Engineer: The target is the phosphatase-like domain of a beta-lactamase hydrolase-like protein from Gammaproteobacteria: MLNDHPINVPNLCSPNPDTLACGLPSEQDLKDAAQKGIKTVINLCPVEETPPSEPEAVAQLGMTYINIPIRGPQDLTRDAAKQLAEIMDDCSNHPVLIHCRSANRVGALITLKEYWHEGKSQEEALAVGRRSGLTMLEQGVIEIMRQQPA

The starting design is a 69-residue minibinder: MKNYTSNERIQIYFLQELVYEVYEEEGIVDFKKFKKVYKEAVKKGKLDPNLEDKLEEIYKKLKKKLEKQ

Structure prediction before any mutation:
């Protein structure tokens, strides 16, 4: 780390060079993300968990704002994972920052995207999820994949 | 977790994550706080209400995990 102003978001992970996964960013974190070239912010928090200023702050910084609300396990669906896959498959959206409160829901949804929509085995998908913030929710995701095979 | 249905296990893992977030902020989660976290999660639509009768057992297992960290 040679720069003086790193992005200081909670639980920062980078599963690949074009993707940051993290917990809830501050307004300063969003400014830093824009300065580092992030084009799209994907928020997995529902509206009631989202700072009211976040959508406008993201837009004012010239980034695209997308909300895929994941309140709990009932929202970890094939459709939500497909929405994420479609956004991330569009290269014009990259680089992306994907966040929730602690990155765990980010890691969870990324795992399911890889498993259901990207042709990964269960173990391969979980490895991507772990690089993307999956920790405490891993066993829950394993149960979801077991219930709903690819 | 063989004594729980698959849906119950999924709910428990999400509850544990929510409680862990409180634990990181406050350092301690007693059973009263644990119950409050669950009830608020149900009210906000994050979790199903199906674990209420099992909270003491779930709390004891979670407390054991937290003490090992």
């Amino acid at each position: 780390m040679l720069n003086d102003h790193p992005i200081n978001v909670p639980n920062l992970c980078s599963p690949n060079p074009d993707t940051l996964a993290c917990g809830l960013p501050s307004e300063q974190d969003l400014k830093d993300a824009a300065q580092k070239g992030i084009k799209t912010v994907i928020n997995l928090c529902p509206v009631e968990e989202t700072p009211p200023s976040e959508p406008e702050a993201v837009a004012q910084l010239g980034m695209t704002y997308i909300n895929i609300p994941i309140r709990g396990p009932q929202d970890l669906t094939r459709d939500a994972a497909k929405q994420l896959a479609e956004i991330m498959d569009d290269c014009s959206n990259h680089p992306v920052l994907i966040h929730c409160r602690s990155a765990n829901r980010v890691g969870a949804l990324i795992t399911l995207k890889e498993y259901w929509h990207e042709g990964k085995s269960q173990e391969e998908a979980l490895a991507v999820g772990r690089r993307s913030g999956l920790t405490m929710l891993e066993q829950g995701v394993i149960e979801i994949m077991r219930q709903q095979p690819a | 977790m063989k004594n729980y249905t698959s849906n119950e296990r999924i709910q428990i893992y999400f509850l544990q994550e929510l409680v862990y977030e409180v634990y990181e902020e406050e350092g301690i989660v007693d059973f009263k706080k644990f119950k409050k976290v669950y009830k608020e999660a149900v009210k906000k639509g994050k979790l199903d209400p199906n674990l209420e009768d099992k909270l003491e057992e779930i709390y004891k297992k979670l407390k054991k995990k937290l003490e090992k960290q």

How does it sit?

Analyst: Every structure and binding outcome here is computed, and none is measured. The binder's first helix lies along the target. Its Ile10 and Phe14 cover a largely nonpolar patch around target Pro73, Leu137 and Ile144, and its Tyr13 rests on target Gln139 and Gly140. At one end, binder Ser6 and Arg9 engage target Glu143; further along, binder Glu17 and Glu21 hydrogen-bond to target Ser102. In a binder loop, Lys46 forms a salt bridge with target Glu49.

Engineer: I'll call the best design so far the parent. True or false: binder mutation Phe14Met leaves binding about equal?

Analyst: False; predicted binding is far worse. The ring lies against target Gly72, Pro73, Leu76 and Leu137, and with methionine the binder has no reliable placement. A flexible chain probably cannot replace that broad, rigid face.

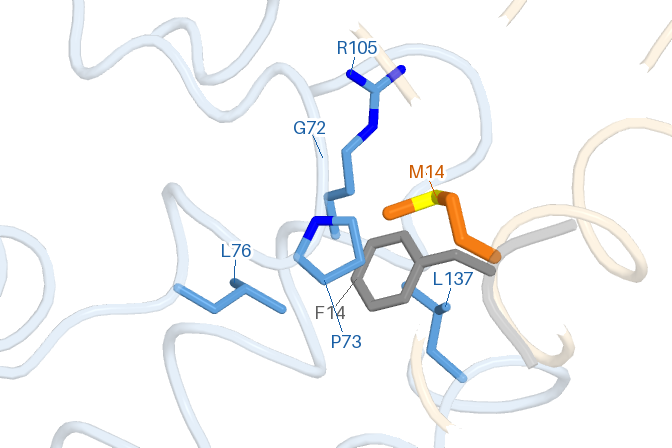
Phe14Met, with the old side chain gray, the new one orange, and target residues including Pro73 and Leu137 blue. Only one of the repeated predictions is pictured each time, with dashes for its possible hydrogen bonds; some don't hold up in repeat predictions, and the text doesn't count them.

Engineer: If I introduce Phe14Trp, does binding go down?

Analyst: Yes, it is predicted to drop. Tryptophan keeps the ring's partners and adds target Ile70 and Arg105. Those contacts don't explain the loss, though the larger ring may fit awkwardly in this parent.

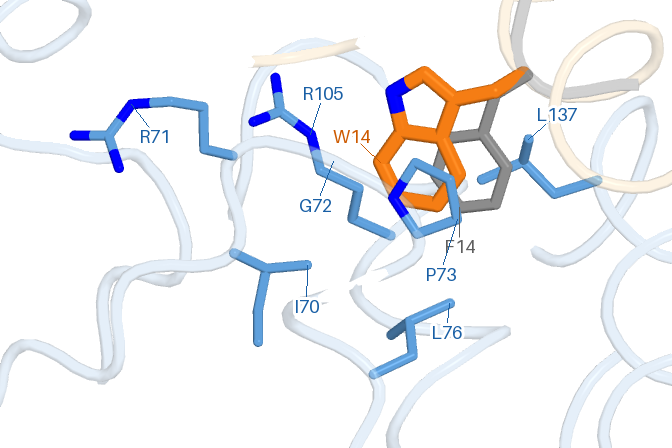
Phe14Trp beside target Ile70, Pro73, Arg105 and Leu137.

Engineer: Does Phe14Glu strengthen, weaken or preserve binding?

Analyst: It weakens it greatly, by this estimate. No dependable binding arrangement remains, plausibly because a carboxylate is costly to bury against target Pro73 and Leu137.

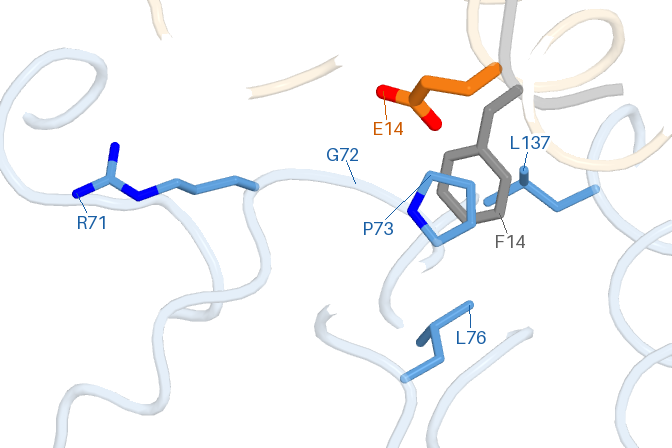
Phe14Glu beside target Pro73, Leu76 and Leu137.

Engineer: The variant with Arg9Lys, Glu21Lys and Lys46Asp binds about as well as the parent. True or false?

Analyst: False; it is modelled as far worse, with no trustworthy placement. The original residues pair with target Glu143, Ser102 and Glu49, respectively. Either charge reversal could be disruptive, but the three effects cannot be separated.

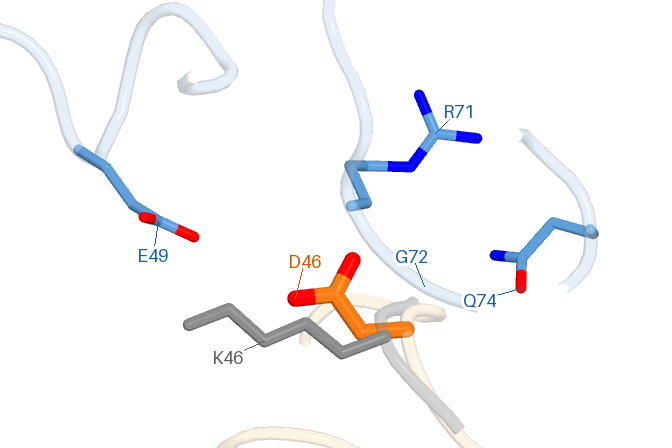
Lys46Asp near target Glu49 and Arg71.

Engineer: Does binding fall with Lys46Ser?

Analyst: No, predicted binding rises, and this becomes the parent. The loop gives up its salt bridge to target Glu49 but gains a hydrogen bond to the backbone of target Arg71. A short hydroxyl side chain may hold it more precisely than a mobile lysine. Meanwhile, binder Glu17 gains a hydrogen bond to target Asn104, and binder Glu21 loses one to target Ser102.

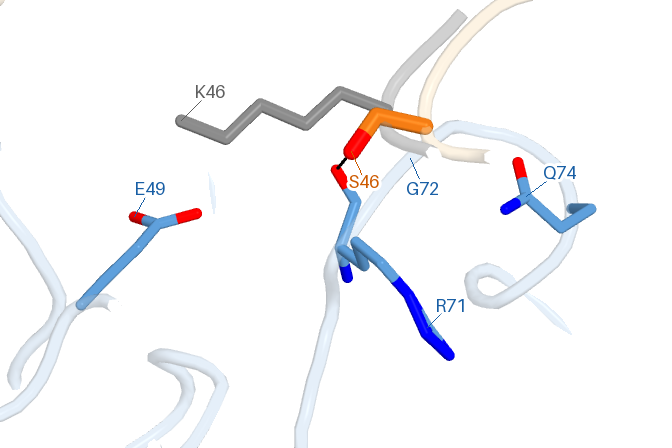
Lys46Ser near target Glu49, Arg71 and Gln74.

Engineer: What is your best estimate for Glu17Tyr: stronger, weaker or preserved?

Analyst: Preserved, by this estimate, so the parent stays. Tyrosine trades hydrogen bonds with target Ser102 and Asn104 for one with target Arg105, and adds contact with target Met136. Binder Glu21 and Glu25 lose their salt bridges to target Arg101, so gains and losses may cancel.

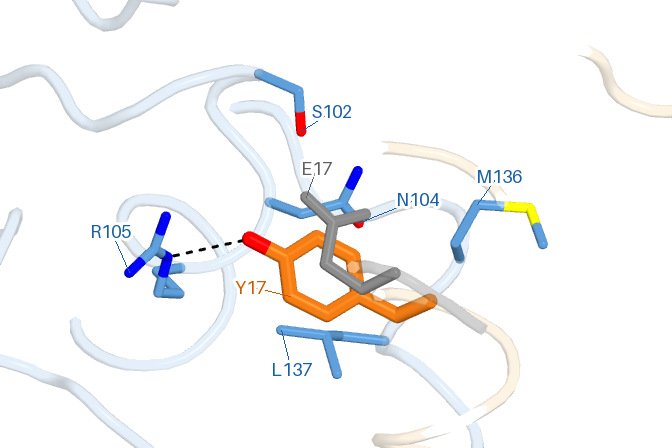
Glu17Tyr among target Ser102, Asn104, Arg105 and Met136.

Engineer: True or false: Ser6Pro, Tyr13Glu and Glu21Asp together match the parent?

Analyst: False; computed binding is far worse. Proline loses the hydrogen bonds to target Glu143 and Gln147. Glutamate replaces the ring's packing on target Gly140 with a backbone hydrogen bond, and the shorter aspartate bridges to target Arg101 but no longer to Arg105. Any of these could contribute.

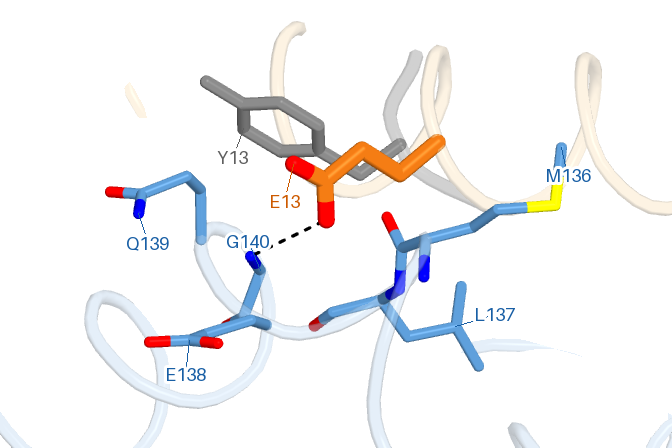
Tyr13Glu beside target Leu137, Gln139 and Gly140.

Engineer: If I combine Ile10Tyr, Glu17Lys and Glu21Asp, does binding go down?

Analyst: Yes, steeply in the prediction, and the binder's position becomes uncertain. Tyrosine may crowd the isoleucine's place by target Pro73 and Ile144, while lysine would bring positive charge near target Arg105. Neither explanation is isolated here.

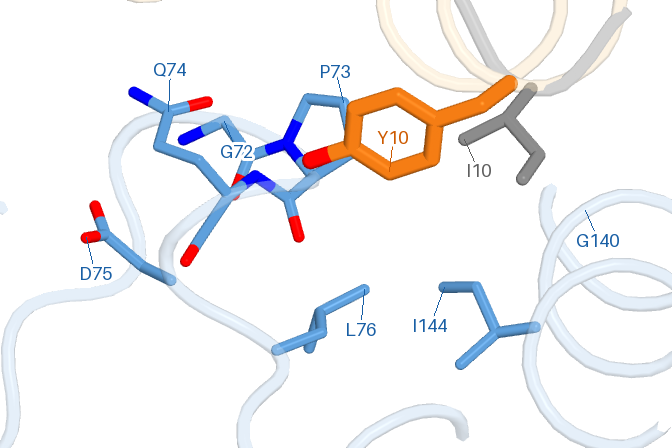
Ile10Tyr near target Pro73 and Ile144, with the variant laid onto the parent's pose.

Engineer: Would Asn7Ser, Gln11Ile and Tyr20Ser strengthen, weaken or preserve binding?

Analyst: Weaken it greatly, by this estimate. Binder position 7 loses its hydrogen bond to target Gln147, and position 20 loses target Ser102 while still touching target Met136. Binder position 11 has little contact either way. Removing the aromatic ring is a plausible but unproven cause.

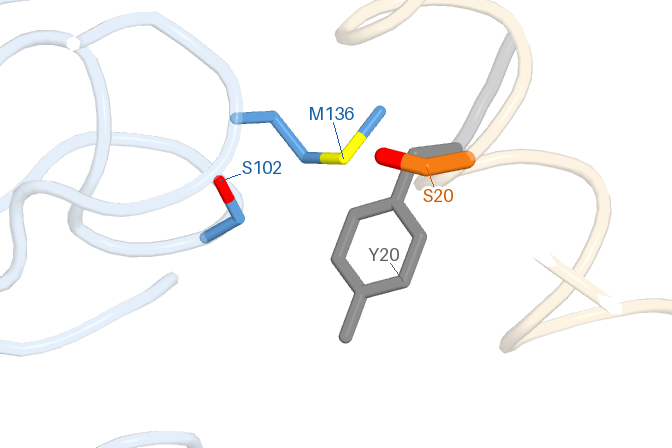
Tyr20Ser beside target Ser102 and Met136.

Engineer: Suppose I claim that Arg9Leu, Glu21Met and Ser46Asp leave binding about equal. True or false?

Analyst: False; the variant is predicted to bind far worse. All three positions still touch the target, but their salt bridges to target Glu143, Arg101 and Arg105 disappear, as does the hydrogen bond to target Arg71. Touch alone seems a poor substitute for these polar pairings.

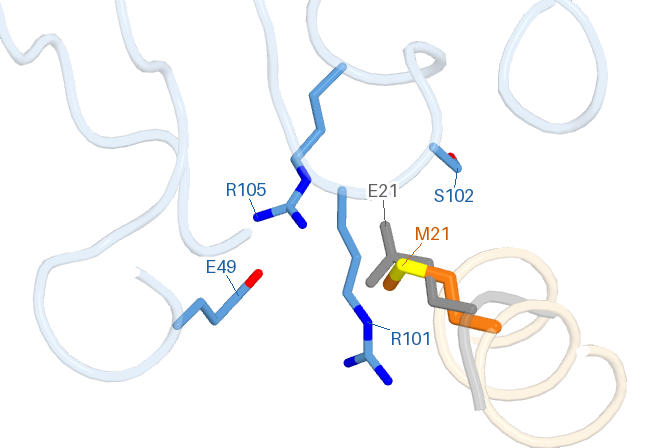
Glu21Met near target Arg101, Ser102 and Arg105.

Engineer: Does binding drop with Tyr13Leu?

Analyst: Yes, the predicted drop is large. Leucine reaches target Gln139 but not Gly140, and binder Ile10 loses contact with target Ile144. Glycine leaves an open stretch on the target helix, which a flat ring probably covers better than a branched chain.

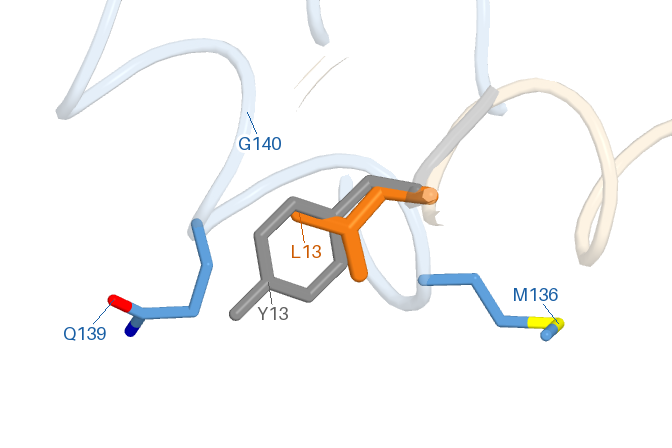
Tyr13Leu beside target Gln139 and Gly140.

Engineer: How do you expect Asn7Glu to affect binding?

Analyst: It should preserve it, by this estimate, and the parent stays. The hydrogen bond to target Gln147 fades to a glancing contact, which suggests that this bond is dispensable.

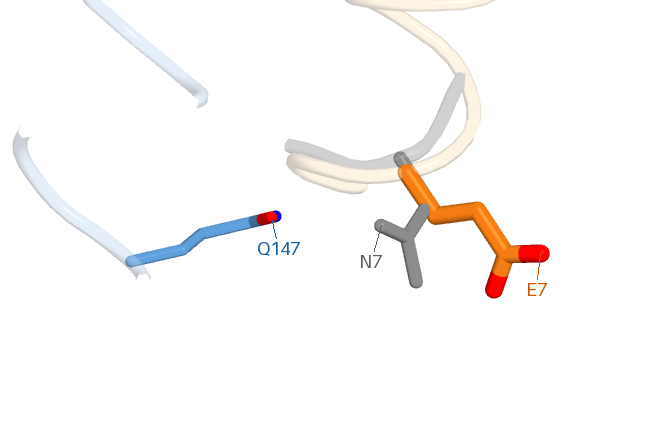
Asn7Glu beside target Gln147.

Engineer: True or false: a variant with Arg9Lys, Ile10Tyr and Phe14Met binds like the parent?

Analyst: False; it is computed to be far worse, with no convincing bound arrangement. Both helix residues covering target Pro73 change together. Phe14Met alone is damaging in the starting design and may suffice here, so this says little about the other two.

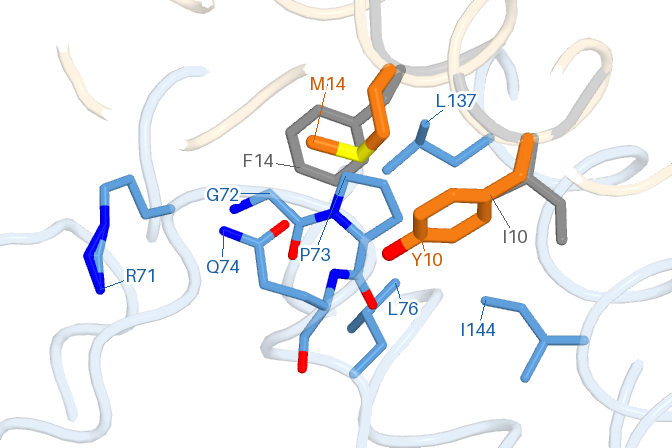
Phe14Met and Ile10Tyr near target Pro73, Leu137 and Ile144, with the variant laid onto the parent's pose.

Engineer: If I introduce Glu17Met, Tyr20Trp and Glu24Gln, does binding go down?

Analyst: No, it goes up in the prediction, and all three join Ser46 in the new parent. Methionine lies against target Asn104, Arg105, Met136 and Leu137, perhaps suiting that partly nonpolar surface better than a charge. Tryptophan rests on target Met136, and glutamine only grazes target Pro6 and Ile7. Binder Glu21 regains its hydrogen bond to target Ser102 but loses its bridge to target Arg101. No single mutation can take the credit.

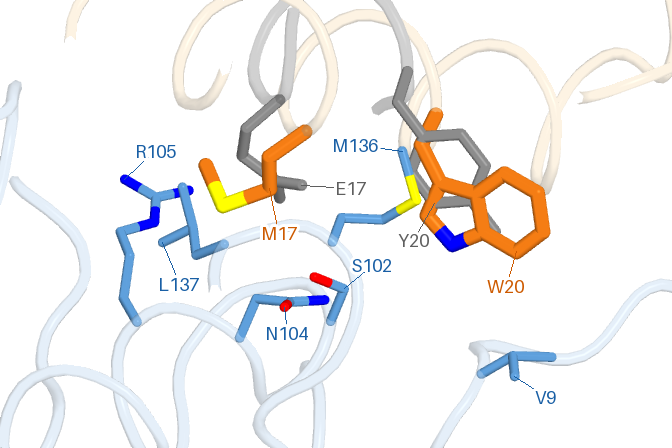
Glu17Met and Tyr20Trp among target Asn104, Arg105, Met136 and Leu137.

Engineer: On this parent, does Phe14Trp strengthen, weaken or preserve binding?

Analyst: Preserves it, by this estimate, so phenylalanine stays. Tryptophan keeps the same partners and adds target Leu76, while binder Glu21 switches its salt bridge from target Arg105 to Arg101. Since this mutation hurts the starting design, its cost apparently depends on the surrounding binder residues.

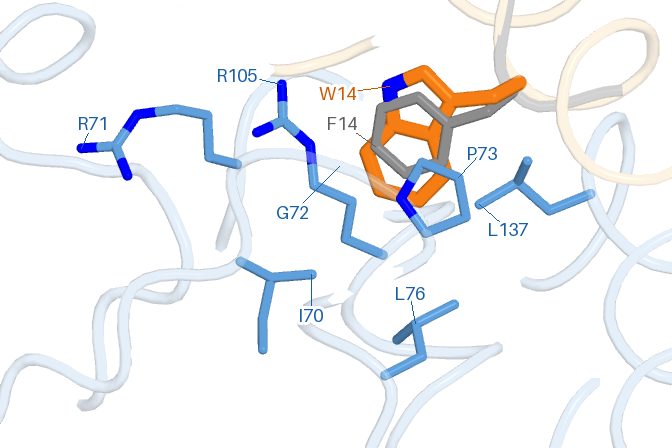
Phe14Trp beside target Pro73, Leu76, Arg105 and Leu137.

Engineer: Glu21Trp, Glu25Gln and Ser46Gln together leave binding about equal. True or false?

Analyst: False; predicted binding is far worse. Binder Gln46 keeps the backbone hydrogen bond to target Arg71 and adds a bond to target Glu49. However, replacing the two glutamates removes salt bridges to target Arg105 and Arg101 and a hydrogen bond to target Ser102. Leaving that basic patch unpaired seems the likelier cause.

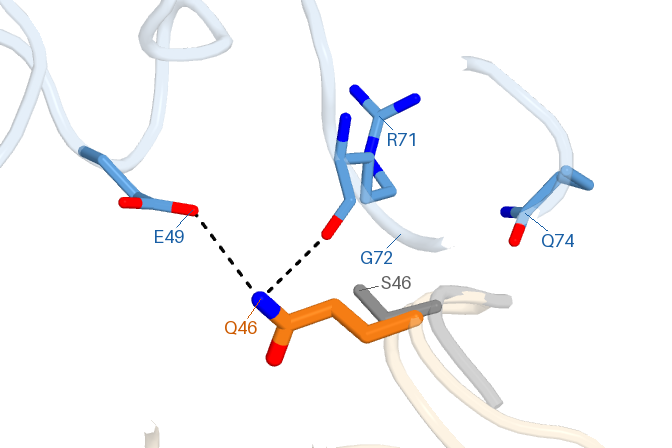
Ser46Gln near target Glu49 and Arg71.

Engineer: Does binding fall with Phe14Trp, Gln16Ala and Asp48Pro?

Analyst: No, it is expected to hold steady, and the parent stays. Tryptophan again adds target Leu76, and binder Lys65 now meets target Met136. Before and after, binder position 16 only brushes target Met136 and binder position 48 makes no lasting contact, which may explain their tolerance.

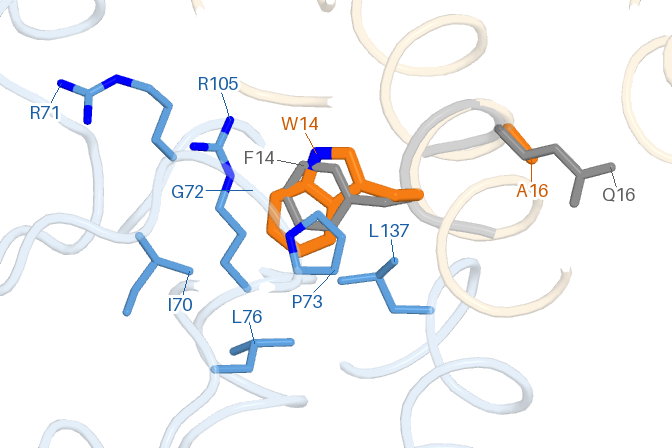
Phe14Trp and Gln16Ala, with target Pro73, Leu76 and Leu137.

Engineer: What is your estimate for Lys44Leu: stronger, weaker or preserved?

Analyst: Preserved in the prediction, so it is not carried forward. On the binder's second helix, lysine merely skims target Arg71, and leucine skims target Glu48 and Arg71. Neither seems to contribute much.

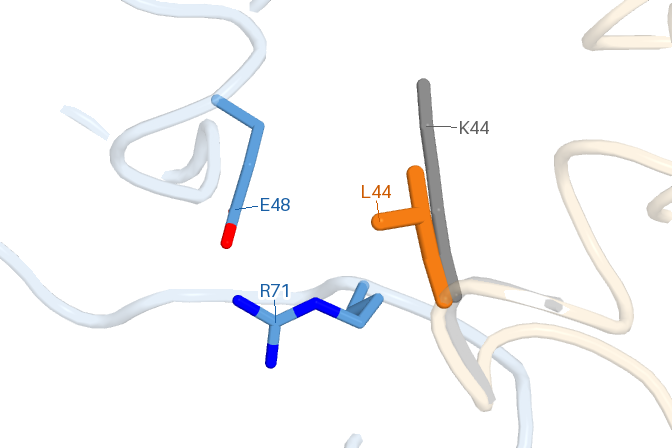
Lys44Leu near target Glu48 and Arg71.

Engineer: Which design is best overall?

Analyst: The one carrying Lys46Ser, Glu17Met, Tyr20Trp and Glu24Gln. It is predicted to bind far better than the start, with a confidently modelled interface: MKNYTSNERIQIYFLQMLVWEVYQEEGIVDFKKFKKVYKEAVKKGSLDPNLEDKLEEIYKKLKKKLEKQ

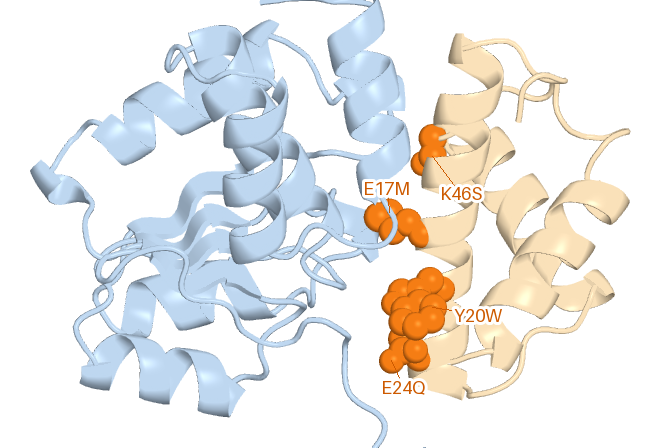
The final complex, with the target pale blue, the binder pale orange, and side chains that differ from the start as orange spheres.

Engineer: What does this target want from a binder?

Analyst: The predictions favor a helix with a nonpolar centre. Binder Phe14 covers target Pro73 and Leu137, binder Tyr13 covers target Gly140, and single mutations support an aromatic ring at both. Binder Ile10 sits against target Ile144, and binder Met17 and Trp20 against target Met136, although support for those residues comes from combined mutations.

Around that centre, they favor matched polar groups: binder Ser6 and Arg9 at target Glu143, binder Glu21 and Glu25 at target Arg105 and Arg101, and a small hydrogen-bonding side chain, binder Ser46, at the backbone of target Arg71. Binder positions 7, 16, 44 and 48 appear more forgiving.

The predictions argue against nonaromatic replacements at binder positions 13 and 14, and tryptophan at 14 offers no gain. They also suggest caution with a bulky ring at binder position 10 or any replacement of binder Glu21: every such variant fares far worse, though always alongside other mutations.